Side chain replacements in a minibinder for HPr

The target is the phosphocarrier protein HPr.

Target sequence: MKEVKAKVLAPEGLHARPAAVFVKTAQEFECEIEVRFGERSADAKSILSILSLGADHGACLVITADGVDEEQALEALTRVLTESTEGVLDSTREAGGSR

Starting minibinder sequence: SLSAEERAARENRRNLEDLRRIIELYKEIVKGVEGEDRERLESKIRVLERVVDRGEASSKEDVAMMGNEVYAEAKKFDEEGAEKVKRIIEELMQ

Backbone model:
């Protein structure tokens, strides 16, 4: 199990299109993935669950992945949140070389 | 001709119109549902309504994903109503 903090940098927040991309990305991995925003939590593989978070631009999320591909899942999902395929990491556990 | 932004906006509006049709069908289904099941379904429908009300950018694939997530639960209560939703999604994805 691994956990990272990530900010929603998409200007439109984790809504509609960005949320759908996030969920589709999460569905490509075998691990279980949970996203927390304040007191709310969501199954990363459920679009309605993710939309329910209400995570606007700038929201700070905690993403937890547990499974064989947990590291790859966290890296991919963090990239989706930043609009850049190079990724941006702002967690103390994150050391990715993206901008 | 239309700019790429104008074409994207028109496509988005059409996709959201299909999502609104899906929402109305689920609302009809939920009228026959009671208790916690009704509350759970209504909560999911409200999430979909926010997407439409905000005009959030949605591809046809996004609308299909959102519409399909309610389908299995809705089918338990009204199979014919849920099938109408499935047909809209199938036509959208053509």
């Amino acid at each position: 199990m691994k956990e990272v903090k990530a900010k929603v940098l998409a200007p439109e927040g984790l809504h509609a299109r960005p949320a759908a991309v996030f969920v589709k990305t999460a569905q490509e991995f075998e691990c279980e993935i949970e996203v927390r925003f304040g007191e709310r939590s969501a199954d990363a593989k459920s679009i309605l669950s993710i939309l329910s978070l209400g995570a606007d631009h700038g929201a700070c999320l905690v993403i937890t992945a547990d499974g064989v591909d947990e590291e790859q899942a966290l890296e991919a999902l963090t990239r989706v949140l930043t609009e850049s395929t190079e990724g941006v990491l702002d967690s103390t556990r994150e050391a990715g070389g993206s901008r | 001709s239309l700019s790429a932004e104008e074409r994207a906006a028109r496509e988005n509006r059409r996709n959201l119109e299909d999502l609104r049709r899906i929402i109305e069908l689920y609302k009809e289904i939920v009228k026959g549902v009671e208790g916690e099941d009704r509350e759970r379904l209504e909560s999911k429908i409200r999430v979909l309504e926010r997407v439409v009300d905000r005009g959030e950018a949605s591809s046809k694939e996004d609308v299909a994903m959102m519409g399909n997530e309610v389908y299995a639960e809705a089918k338990k209560f009204d199979e014919e109503g849920a099938e109408k939703v499935k047909r809209i999604i199938e036509e959208l994805m053509q």

All structures and binding outcomes described here are computed predictions, not measurements.

What happens when the first step changes the binder's valine 51 to phenylalanine? In the starting design, our initial baseline, this helix 2 valine only grazes the target's Leu51.

Result: The replacement is computed to be unfavorable and is dropped. Phe51 rests against the target's Ala16, and the binder's Asp62 gains a salt bridge to the target's Lys24, so the contacts alone do not explain the decline.

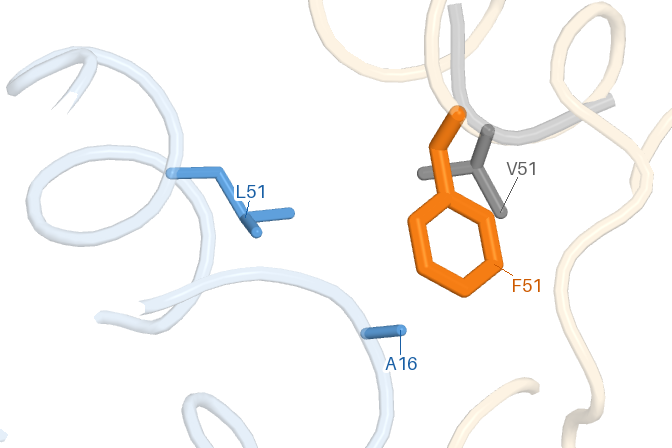
Valine 51 to phenylalanine near target Ala16 and Leu51, with the old binder overlaid on the new pose, the old side chain gray, the new orange and target residues blue. The close-ups each come from a single predicted structure, whose polar contacts are dashed; a bond that most other predictions lack is treated as absent in the text.

How does changing aspartate 62 to proline fare? This helix 3 aspartate touches the target's Arg17 and Ala20, forming a salt bridge with the arginine.

Result: The score is essentially unchanged, and the baseline stays. Pro62 keeps only the Ala20 contact, which suggests that the salt bridge contributes little.

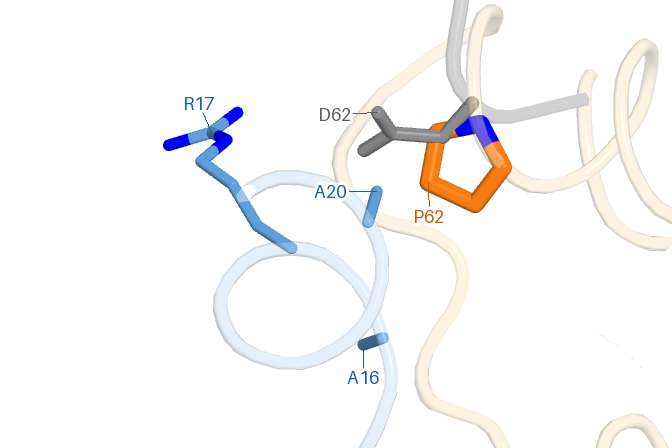
Aspartate 62 to proline, with target Ala16, Arg17 and Ala20.

What about arginine 54 to tyrosine together with glutamate 56 to glycine? Arg54, in helix 2, brushes the target's His15, while Glu56, in the following loop, lies against the target's Ala16 and hydrogen bonds to its backbone.

Result: The pair is computed to be about neutral and is not kept. Neither new residue holds a steady target contact, though the binder's Val47 picks up the target's Ser52. The Glu56 hydrogen bond may be dispensable.

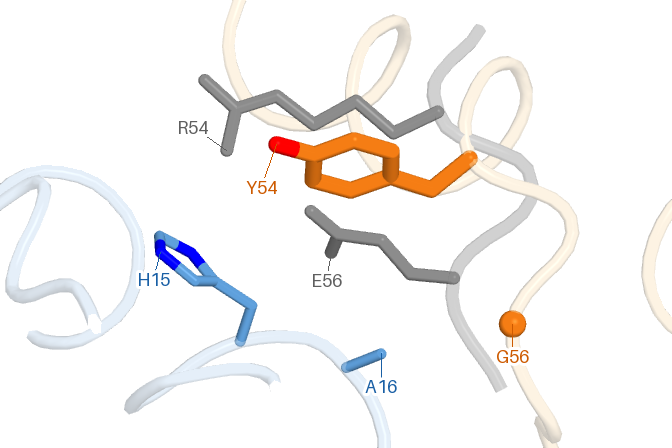
Arginine 54 to tyrosine and glutamate 56 to glycine, with target His15 and Ala16.

What follows from changing methionine 66 to tryptophan and glutamate 69 to serine, both in helix 3? Met66 touches the target's Ile47 and Leu51. Glu69 sits against the target's Ser46, Ile47 and Leu48, hydrogen bonding to the serine and to the backbone of the latter two.

Result: The variant is far inferior by the score and cannot be placed reliably on HPr. Tryptophan may crowd the interface, and serine may be too short for those hydrogen bonds, but this step cannot separate the effects.

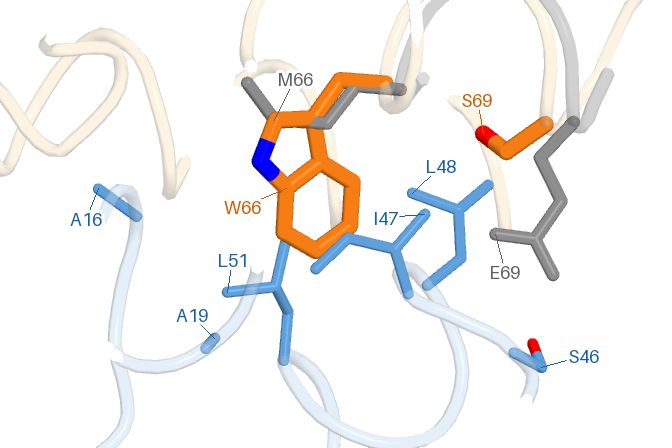
Methionine 66 to tryptophan and glutamate 69 to serine, overlaid on the earlier pose near target Ser46, Ile47, Leu48 and Leu51.

Does it matter if valine 47 changes to isoleucine? This helix 2 valine rests on the target's Leu51.

Result: The replacement is computed to be unfavorable, so valine stays. The isoleucine reaches the target's Leu48 as well as Leu51, but its extra bulk may fit poorly in a tight space.

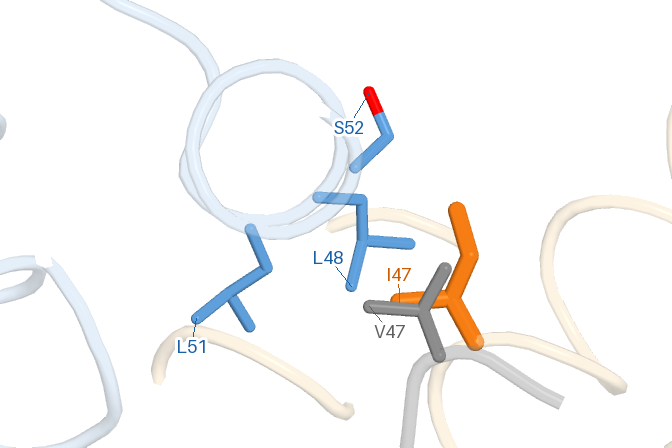
Valine 47 to isoleucine, with target Leu48, Leu51 and Ser52.

What if methionine 66, which lies against the target's Ile47 and Leu51, changes to isoleucine?

Result: This design is inferior by the score and is set aside. Ile66 keeps the target's Ile47 but loses Leu51, probably because a shorter, branched side chain lacks methionine's reach.

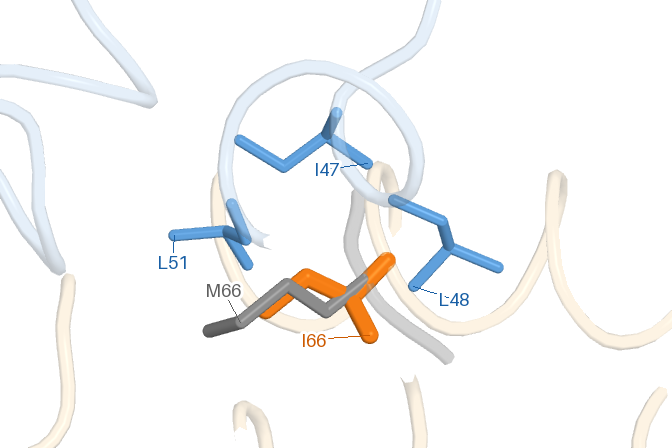
Methionine 66 to isoleucine, with target Ile47, Leu48 and Leu51.

How does the design respond to glutamate 69 to lysine? This reverses the charge of the residue that hydrogen bonds to the target's Ser46 and the backbone of Ile47 and Leu48.

Result: The step is computed to be strongly unfavorable, with no dependable bound arrangement. Backbone NH groups at the start of a target helix suit a negative carboxylate, and lysine's inability to accept their hydrogen bonds is the likely problem.

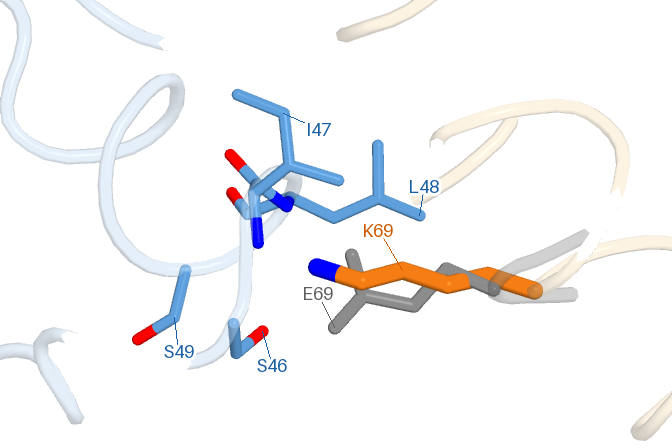
Glutamate 69 to lysine, overlaid on the earlier pose near target Ser46, Ile47, Leu48 and Ser49.

What comes of pairing isoleucine 45 to valine, in helix 2, with lysine 86 to arginine, in helix 4? Neither original residue touches HPr consistently.

Result: The pair is superior by the score, and both replacements enter the baseline. The new residues also lack steady target contacts, while the binder's Val47 gains the target's Ser52. A small shift in helix packing is possible, but the contacts give no clear explanation, and neither replacement can be credited alone.

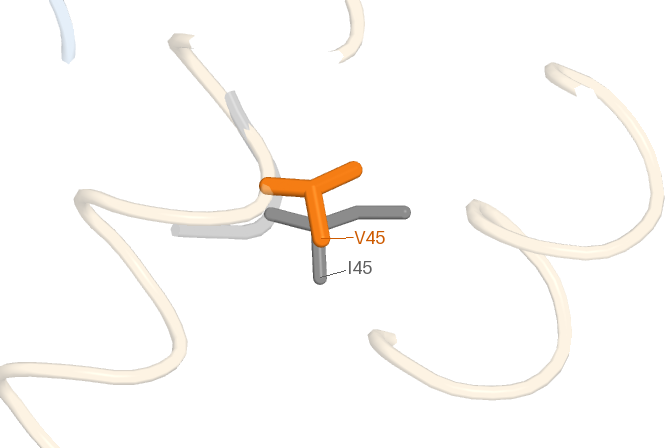
Isoleucine 45 to valine, with no target residue near enough to draw.

What is the effect of methionine 65 to aspartate? From helix 3, Met65 nestles against the target's Ala20, Val23, Lys24 and Ile47.

Result: The variant falls far below the baseline by the score. Asp65 forms a salt bridge with Lys24, and the binder's Glu56 and Met66 gain the target's His15 and Leu51, respectively. These additions apparently cannot make up for uncovering a largely hydrophobic patch.

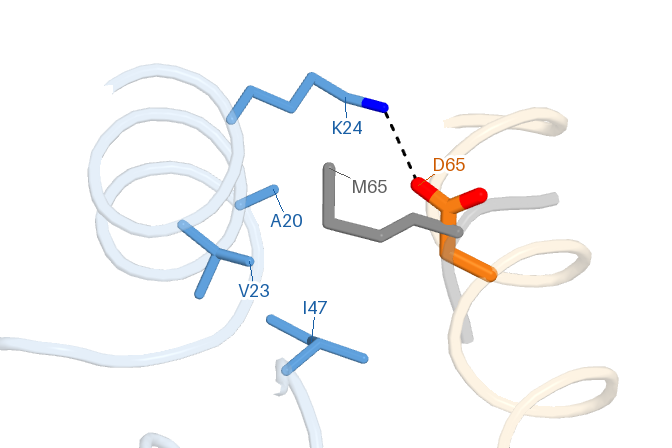
Methionine 65 to aspartate, with target Ala20, Val23, Lys24 and Ile47.

How does valine 47 to leucine compare? In the current baseline, the valine touches the target's Leu51 and Ser52.

Result: Leucine is computed to be highly unfavorable here and is discarded. It keeps Ser52 but loses Leu51. As with isoleucine, the larger side chain seems a poor match for the space.

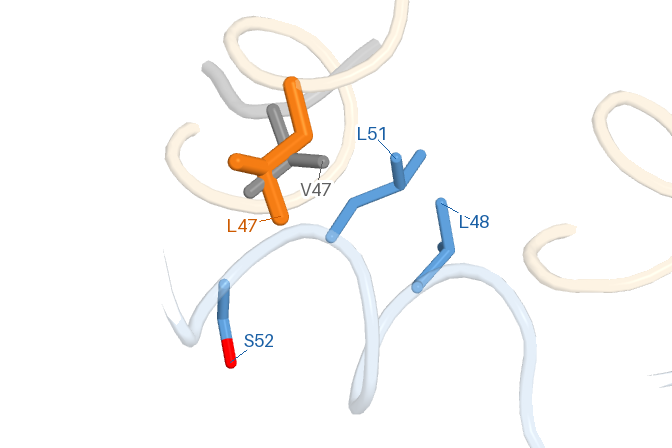
Valine 47 to leucine, with target Leu48, Leu51 and Ser52.

What happens with methionine 66 to phenylalanine plus glutamate 69 to isoleucine? Met66 now touches the target's Ile47, and Glu69 retains its hydrogen bonds to the target's Ser46, Ile47 and Leu48.

Result: The combination is far inferior by the score, and its position on HPr is uncertain. Isoleucine's side chain cannot form hydrogen bonds, a plausible cause, although the phenylalanine may also contribute.

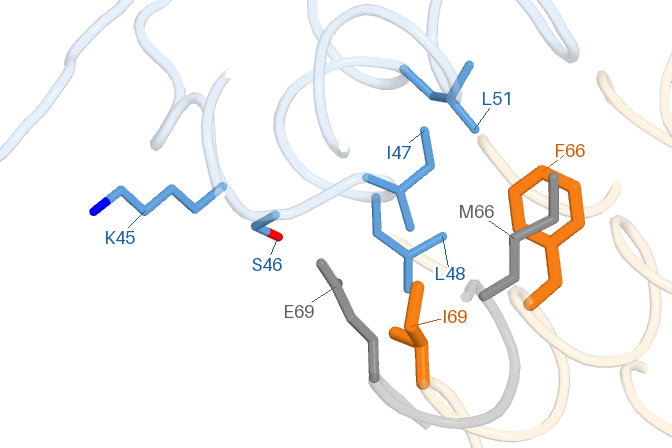
Methionine 66 to phenylalanine and glutamate 69 to isoleucine, with target Ser46, Ile47, Leu48 and Leu51.

And glutamate 69 to methionine alone? This puts an uncharged side chain of similar length where glutamate meets the target's Ser46, Ile47 and Leu48.

Result: The replacement is computed to be very unfavorable, and no trustworthy model of the complex emerges. Every variant lacking Glu69 shares this outcome, suggesting that the carboxylate itself matters. Glutamate stays.

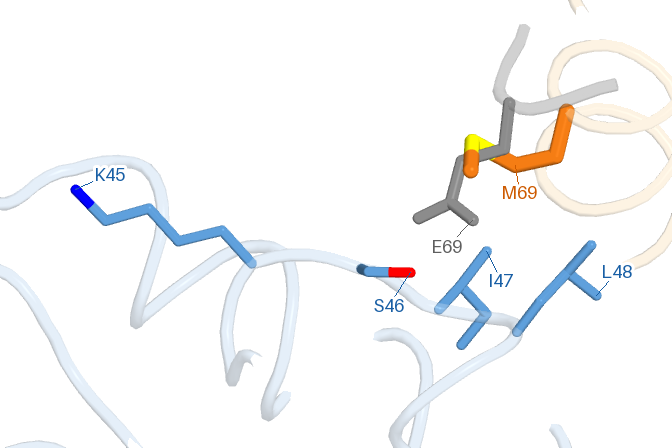
Glutamate 69 to methionine, with target Lys45, Ser46, Ile47 and Leu48.

What does serine 59 to methionine do? This loop serine hydrogen bonds to the target's Arg17 in the starting design but has no steady target contact in the current baseline.

Result: The step is computed to be favorable, and Met59 is carried forward. It lies against Arg17, and the binder's Asp62 regains packing on that arginine too. Methionine's flexible length probably suits the hydrocarbon stretch of the arginine side chain.

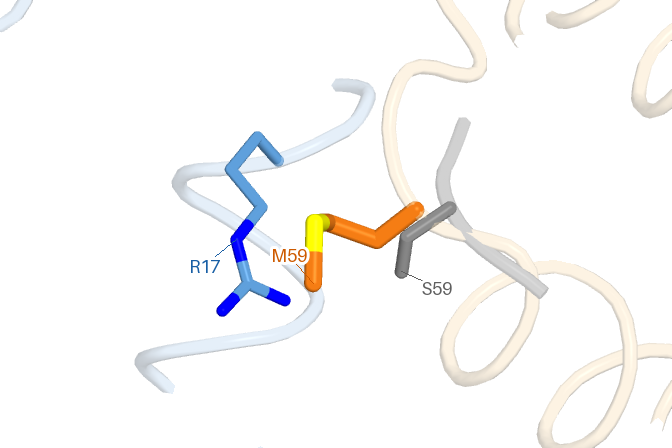
Serine 59 to methionine, with target Arg17.

What if the binder's leucine 48 changes to threonine? This helix 2 residue leans on the target's own Leu48.

Result: By the score, the variant is far inferior, so leucine remains. Thr48 hardly reaches the target's Leu48, although the binder's Met65 gains the target's Ala20. A shorter, more polar side chain likely covers the target leucine poorly.

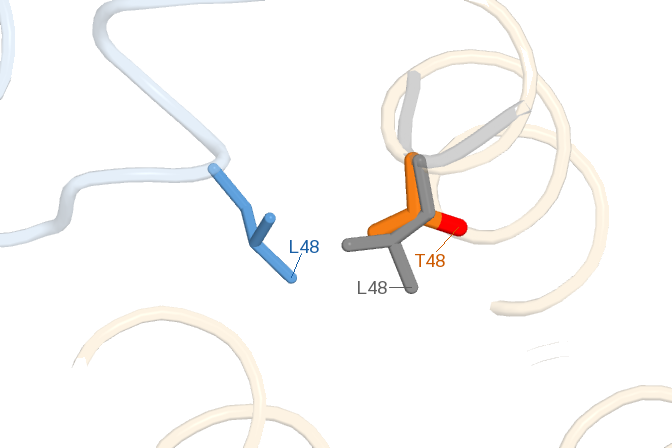
Leucine 48 to threonine beside target Leu48, with the old binder overlaid on the new pose.

How does aspartate 62 to phenylalanine turn out? Asp62 currently touches the target's Ala20 and Arg17, keeping its salt bridge to the latter.

Result: The design is superior by the score and becomes the baseline. Phe62 contacts the target's Ala16, Ala20, Ile47 and Leu51. The binder's Met59 also reaches the target's Leu89, and the binder's Glu61 gains packing and a salt bridge with the target's Lys24. The ring appears to fill a hydrophobic hollow that aspartate and proline leave open.

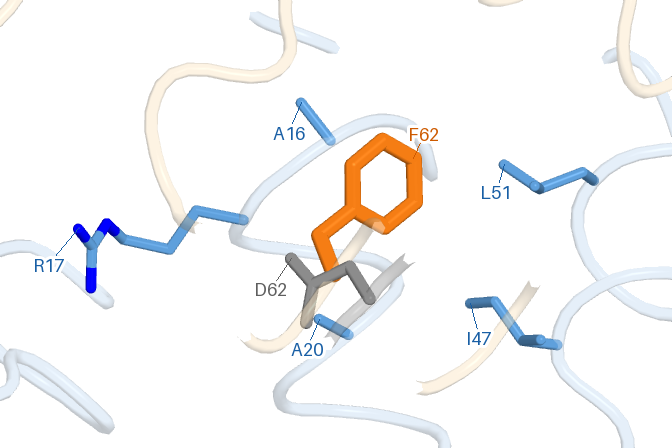
Aspartate 62 to phenylalanine, with target Ala16, Arg17, Ala20, Ile47 and Leu51.

What about phenylalanine 62 to methionine, which puts a flexible chain where the ring meets the target's Ala16, Ala20, Ile47 and Leu51?

Result: This is computed to be strongly unfavorable. Met62 keeps the other contacts but loses the target's Ile47. The binder's Glu61 also parts from the target's Lys24, and its Arg54 loses a hydrogen bond to the backbone of the target's Glu12. Methionine may fill the hollow too loosely to hold the surrounding contacts in place.

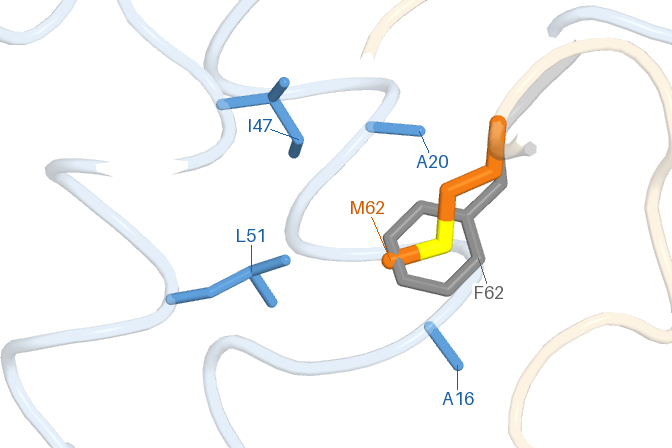
Phenylalanine 62 to methionine, with target Ala16, Ala20, Ile47 and Leu51.

And phenylalanine 62 to tryptophan, which offers a larger ring to those same target residues?

Result: Tryptophan is far inferior by the score, and Phe62 stays. Trp62 touches the same residues, but the binder's Glu61 loses its packing and salt bridge with the target's Lys24. The larger ring may nudge helix 3 out of position.

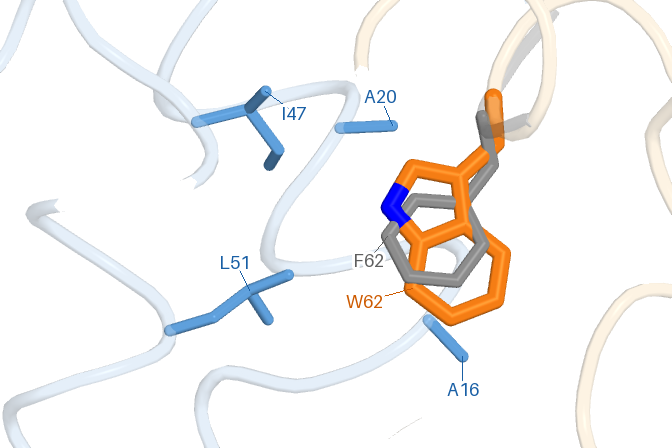
Phenylalanine 62 to tryptophan, with target Ala16, Ala20, Ile47 and Leu51.

What follows from valine 47 to phenylalanine, where the valine rests against the target's Leu51 and Ser52?

Result: The replacement is computed to be highly unfavorable and leaves the binder without a reliable placement. Together with the isoleucine and leucine results, this suggests little room for anything larger than valine.

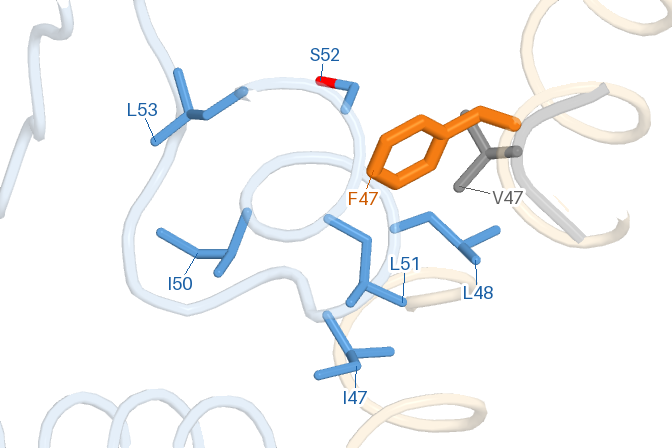
Valine 47 to phenylalanine, overlaid on the earlier pose near target Leu48, Leu51 and Ser52.

The best design overall carries isoleucine 45 to valine, serine 59 to methionine, aspartate 62 to phenylalanine and lysine 86 to arginine. It is far superior to the start by the score, and its interface is predicted with confidence.

Final sequence: SLSAEERAARENRRNLEDLRRIIELYKEIVKGVEGEDRERLESKVRVLERVVDRGEASMKEFVAMMGNEVYAEAKKFDEEGAEKVRRIIEELMQ

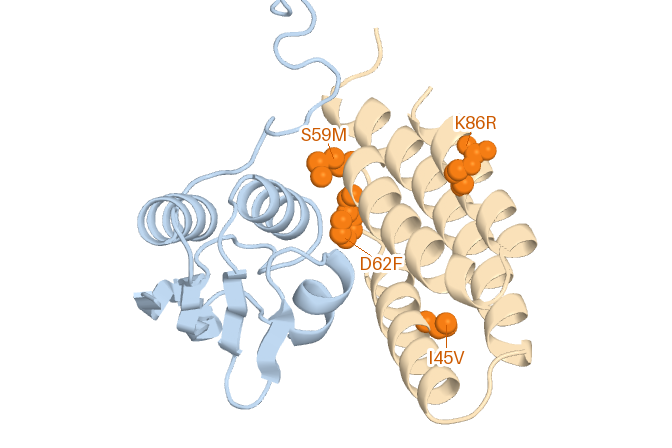
The final complex, with HPr pale blue, the binder pale orange and side chains that differ from the start as orange spheres.

Against HPr, the predictions favor closely fitted hydrophobic side chains beside a polar anchor. That anchor is a glutamate at binder position 69, hydrogen bonding to the target's Ser46 and the backbone of Ile47 and Leu48. On the same binder helix, they favor phenylalanine at 62 and methionines at 65 and 66, together covering the target surface around Ala20, Val23, Ile47 and Leu51.

In binder helix 2, a compact valine at 47 and a leucine at 48 suit the target's Leu51 and Leu48, while a loop methionine at 59 suits the target's Arg17. The binder's Lys44, Arg54 and Glu61 add further modelled contacts, though none is tested alone.

The predictions argue against removing the carboxylate at binder position 69, enlarging 47, shortening 66, or putting short polar residues at 48 or 65. At 62, hydrophobicity alone appears insufficient, since phenylalanine is strongly favored over both methionine and tryptophan.